# Fitting a nanobody to a YybH family protein

The binder, a nanobody, covers a patch of strands, loops and a neighboring helix on a YybH family protein from Azovibrio restrictus. The structures and all effects on binding are a model's estimates, presumably reasonable but not measured.

Target sequence: MNPPAPPLFATPEDAESAFYDAIAKGDLEALMAVWSEDEEVICTHPTGQQLQGLAAIRESWRQVLATTRLQINGNRIAQWQGMLLSVHQIVEHLQVGEEITGPLQATNVFTRGPHGWRLVCRHSSAAAEPTVSEGEHRVLH

Starting binder: QVQLVESGGGLVQAEGSLRLSCLVSGDVKGFLSMGWYRQAPGKQREFVARIDFLDRIKYADSVRGRFTISKDNSKKTLYLQMGSLQPEDTAVYYCRLFLMVIYWGQGTQVTVSS

Numbering runs sequentially along each chain rather than following an antibody scheme. Each variant is made from the best design so far, the baseline, and compared with it.

## S to H at position 33 and F to L at position 98

In the binder's first recognition loop, CDR1, S33 hydrogen-bonds to target E99. In CDR3, F98 rests against target L94 and V96. Do these changes together improve binding?

Result: No, predicted binding is far worse, and both are dropped. The variant cannot be placed reliably on the target, so its contacts offer no explanation, and neither change alone can be blamed.

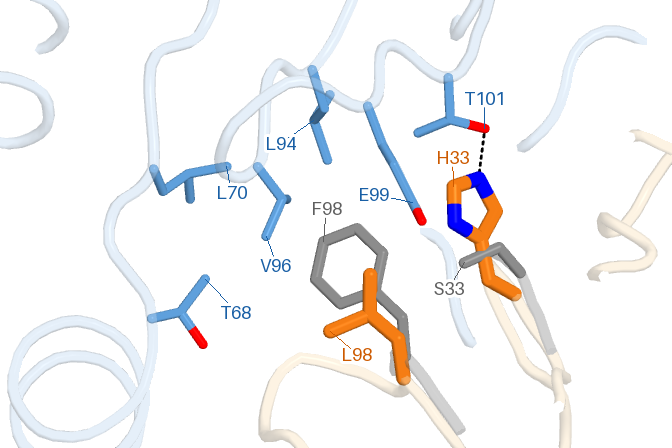
S to H at position 33 and F to L at position 98, with old side chains gray, new ones orange, and target residues, including L94, V96 and E99, blue. Dashes in these pictures mark polar contacts in a single prediction; the text goes by what most predictions agree on, which may be fewer bonds.

## S to H at position 33

Here only the serine bonded to target E99 is replaced. Should this change be avoided?

Result: On this baseline, yes: predicted binding drops, so serine stays. H33 meets target T101, which binder L32 no longer reaches. The new contact apparently fails to make up for losing E99.

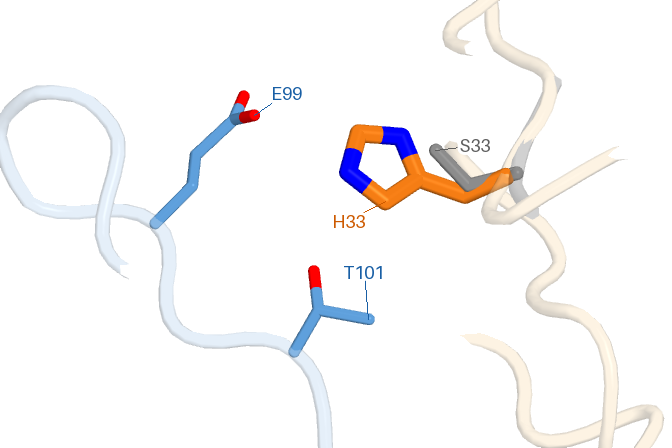
S to H at position 33 near target E99 and T101, with the old binder overlaid on the new pose.

## V to P at position 101

Binder V101, in CDR3, lies against target Q63, V64 and T67. Is proline worth using here?

Result: Not for binding, which is expected to stay about the same, so valine remains. P101 keeps only the contact with target V64, suggesting that a compact nonpolar group against that residue is enough.

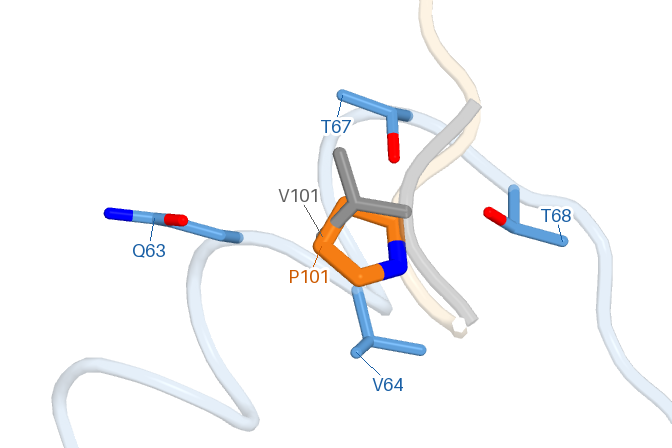
V to P at position 101, with target Q63, V64, T67 and T68.

## F to I at position 53

Binder F53, in CDR2, touches target T101, G102, L104 and A126. Is the isoleucine variant better than the baseline, worse, or the same?

Result: Worse, by prediction, and F53 stays. Of those contacts, I53 retains only A126. Binder Y37 gains a hydrogen bond to target E99, and binder L54 reaches target A126 and A127, but binder L32 and I102 lose contacts. The smaller side chain probably cannot replace the ring's broad surface.

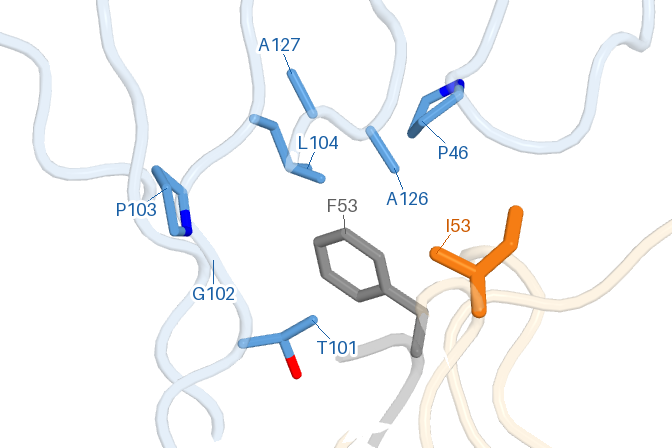
F to I at position 53, with target T101, G102, L104 and A126.

## K to I at position 29 and G to R at position 30

Binder K29 and G30, in CDR1, only graze target T47. Which direction does binding move when both are changed?

Result: Upward, the model predicts, and both changes enter the baseline. I29 has no consistent partner, R30 just brushes target A127, and binder L32 loses target T101. These contacts do not explain the gain, which cannot be assigned to either change alone.

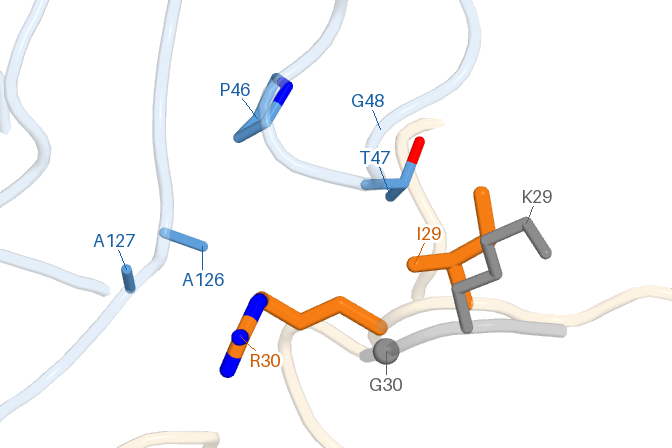
K to I at position 29 and G to R at position 30, near target T47 and A127.

## S to H at position 33, alongside I29 and R30

In the new baseline, binder S33 still hydrogen-bonds to target E99. Does histidine make this design bind better?

Result: No, it is predicted to bind worse and is set aside. H33 presses against target E99 and T101, while binder R50 loses its contact with E99. That loss and the missing hydrogen bond may outweigh the added packing in this setting.

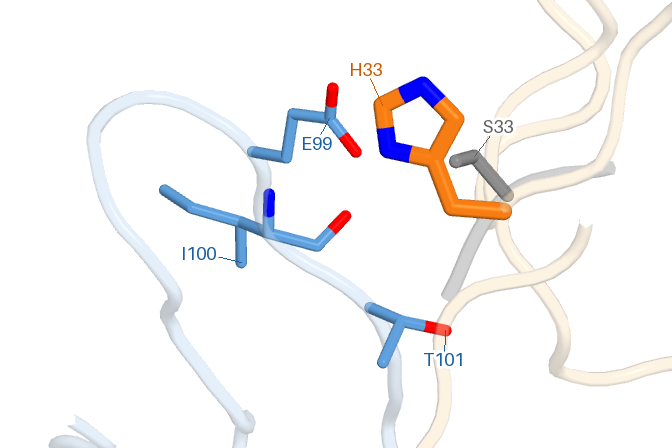
S to H at position 33 beside target E99, I100 and T101, with the old binder superimposed on the new pose.

## V to A at position 101

Binder V101 now sits against V64 on the target's helix. Should alanine be avoided here?

Result: Yes, predicted binding drops sharply, and valine stays. A101 only skims target Q63, V64, T67 and T68. Its lone methyl group seems too small to make the contact that valine and proline both provide.

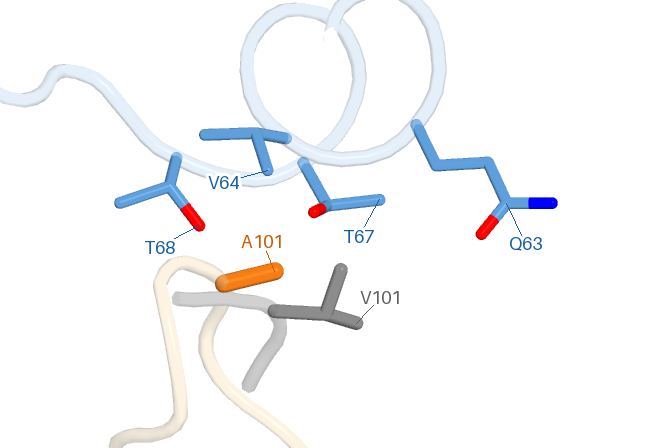
V to A at position 101, facing target Q63, V64, T67 and T68.

## R to Y at position 30

Binder R30 makes only glancing contact with target A127. Is a change to tyrosine worthwhile?

Result: Probably not; binding is predicted to fall steeply, so arginine remains. Y30 hydrogen-bonds to the backbone of target P46 and leans on P46 and A126, but the binder shifts on the target. Accommodating the ring may disturb the wider fit, so new contacts need not mean a better design.

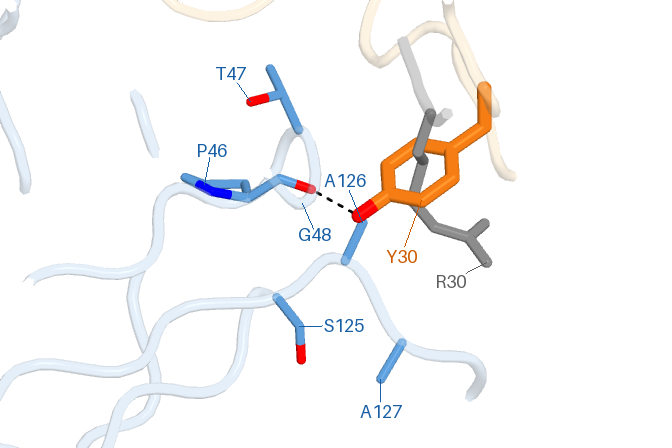
R to Y at position 30, with target P46, A126 and A127.

## D to M at position 27

Binder D27, in CDR1, has no lasting contact with the target. Is the methionine variant better, worse, or the same?

Result: Better in predicted binding, and M27 is carried forward. It lightly touches target A126, while V2 in the binder's framework gains contact with target T47. Trading a negative charge for a flexible nonpolar chain may help this edge of the binder settle.

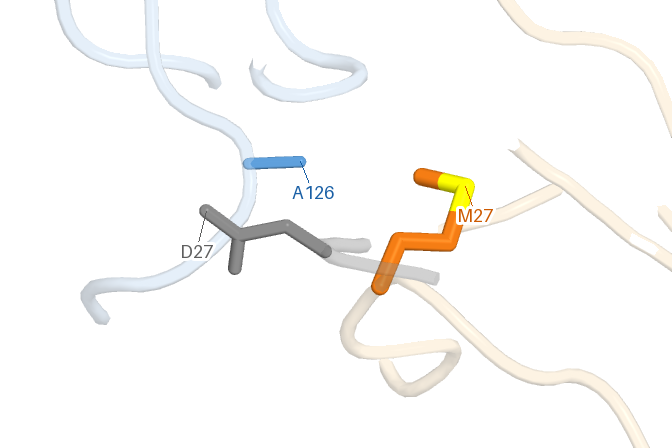
D to M at position 27 near target A126, with the old binder overlaid on the new pose.

## S to H at position 33, alongside M27, I29 and R30

Binder S33 now hydrogen-bonds to target E99 and, through its backbone, to target T101. Which way does binding move with histidine?

Result: Upward, by prediction, and H33 joins the baseline. It keeps the backbone bond and rests against E99, although binder R30 loses a salt bridge to target E129 and binder L99 loses target L104. The same change hurt before M27 arrived, so M27 may position the loop in a way that suits the larger ring.

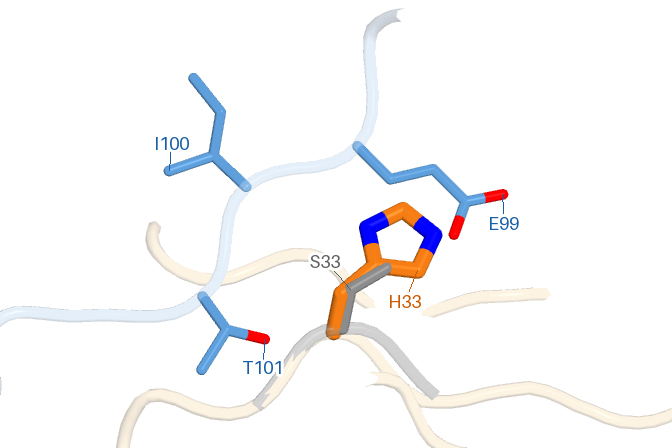
S to H at position 33, with target E99, I100 and T101.

## V to Y at position 101

Binder V101 still contacts target V64. Does tyrosine make the binder hold the target better?

Result: No, predicted binding is far worse, and valine is retained. Y101 touches target Q63 and V64 and hydrogen-bonds to Q63, while binder R30 regains its salt bridge to target E129. These gains do not explain the decline. Together with alanine and proline, the result suggests a site suited to medium-sized side chains.

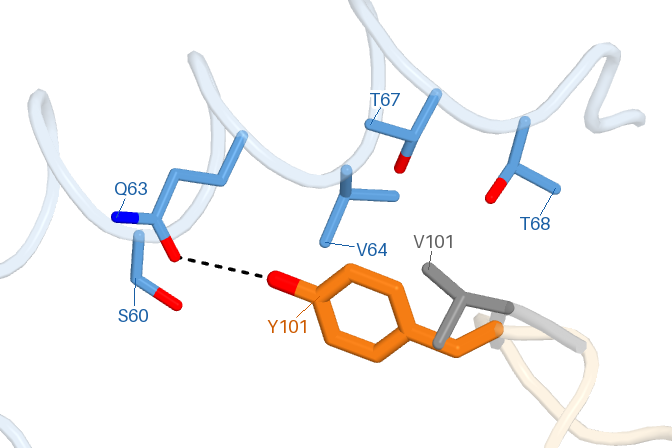
V to Y at position 101, beside target Q63, V64 and T67.

## F to Q at position 31

Binder F31, in CDR1, lies against target G102 and P103, with a hydrogen bond between its backbone and that of G102. Should glutamine be avoided?

Result: Yes, computed binding drops, so F31 stays. Q31 preserves those contacts, and binder V101 even gains target T68. A polar amide is probably a poorer partner than an aromatic ring for this glycine and proline surface.

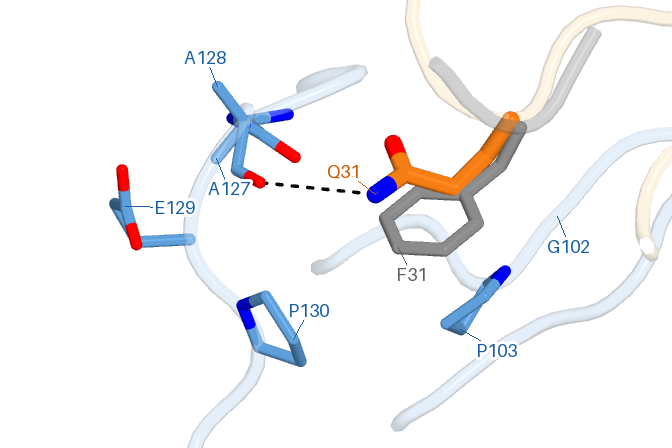
F to Q at position 31, with target G102, P103 and A127 through P130.

## L to Y at position 32

Binder L32, also in CDR1, just grazes target T101. Is tyrosine worth putting here?

Result: Probably not; a large fall in binding is predicted, and leucine stays. The model finds no dependable placement for this variant, leaving no contacts to interpret. The bulkier ring might crowd the loop.

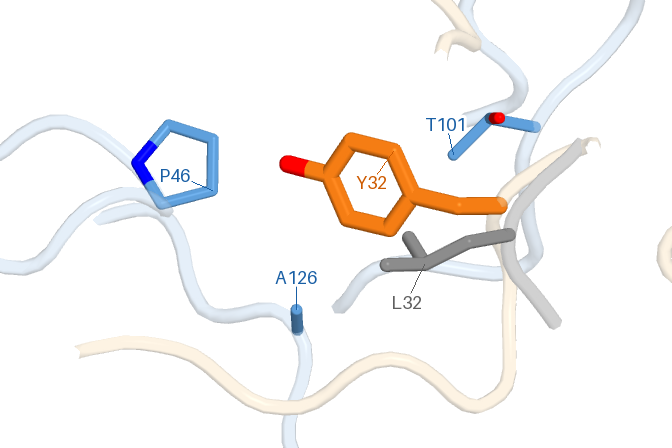
L to Y at position 32 near target P46, T101 and A126, with the variant overlaid on the earlier design's pose.

## I to L at position 102

Binder I102, in CDR3, has only faint contact with target T68. Is the leucine variant better, worse, or the same?

Result: About the same in predicted binding, so the baseline stands. L102 brushes target E99, and binder V28 gains contact with target A128. This lightly engaged position seems to accept either nonpolar isomer.

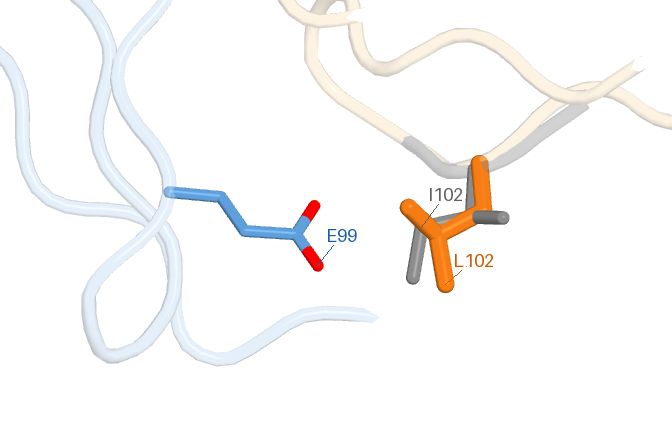
I to L at position 102, near target E99.

## F to V at position 53

Binder F53 now nestles against target H93, I100 and T101. Which direction does binding move with valine?

Result: Steeply downward, the model predicts, so F53 is kept. V53 touches target T101 and G102 but loses H93 and I100. As with isoleucine, a shorter branched chain probably lacks the ring's reach.

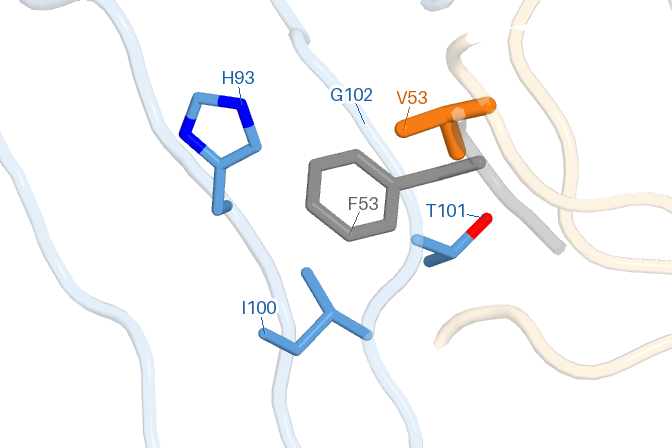
F to V at position 53, with target H93, I100, T101 and G102.

## The final design and what this target wants

The best design carries D to M at position 27, K to I at position 29, G to R at position 30 and S to H at position 33. It is predicted to bind far better than the starting binder, and its interface is modelled with confidence.

Final binder: QVQLVESGGGLVQAEGSLRLSCLVSGMVIRFLHMGWYRQAPGKQREFVARIDFLDRIKYADSVRGRFTISKDNSKKTLYLQMGSLQPEDTAVYYCRLFLMVIYWGQGTQVTVSS

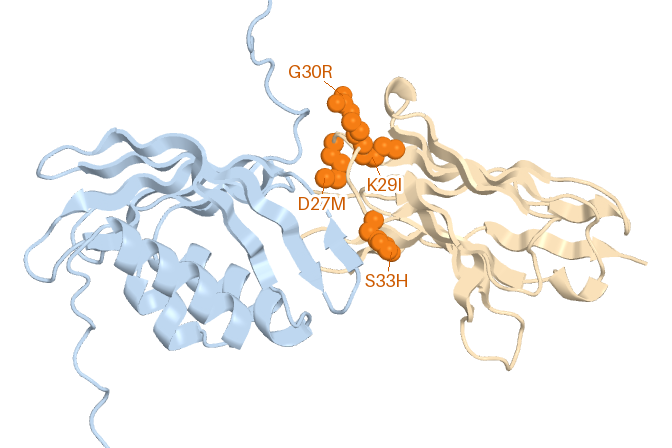
The whole final complex, with the target pale blue, the binder pale orange, and side chains that differ from the start as orange spheres.

The predictions favor a largely nonpolar CDR3. Binder F98 spreads over target L70, L94, Q95, V96, E99 and T101, and its backbone hydrogen-bonds to T101. Binder L99 covers target P46 and T47, while binder M100 meets target H45, P46, W61 and V64. Binder R96 adds a salt bridge to target E99. None of these binder residues is changed alone, so their roles rest on modelled contacts. Against target V64, the predictions favor compact valine or proline at binder position 101 and strongly disfavor alanine or tyrosine. Position 102 accepts isoleucine or leucine.

Around target I100 to P103, the predictions favor phenylalanine at binder positions 31 and 53, with backbone hydrogen bonds from positions 31 and 33. They argue against glutamine at 31, smaller branched chains at 53, and tyrosine at 30 or 32. At the edge of the interface they favor binder M27 and the pair I29 and R30, despite little direct contact. Histidine at 33 is favored only once M27 has joined that pair, so a rejected change can deserve another look after its surroundings change.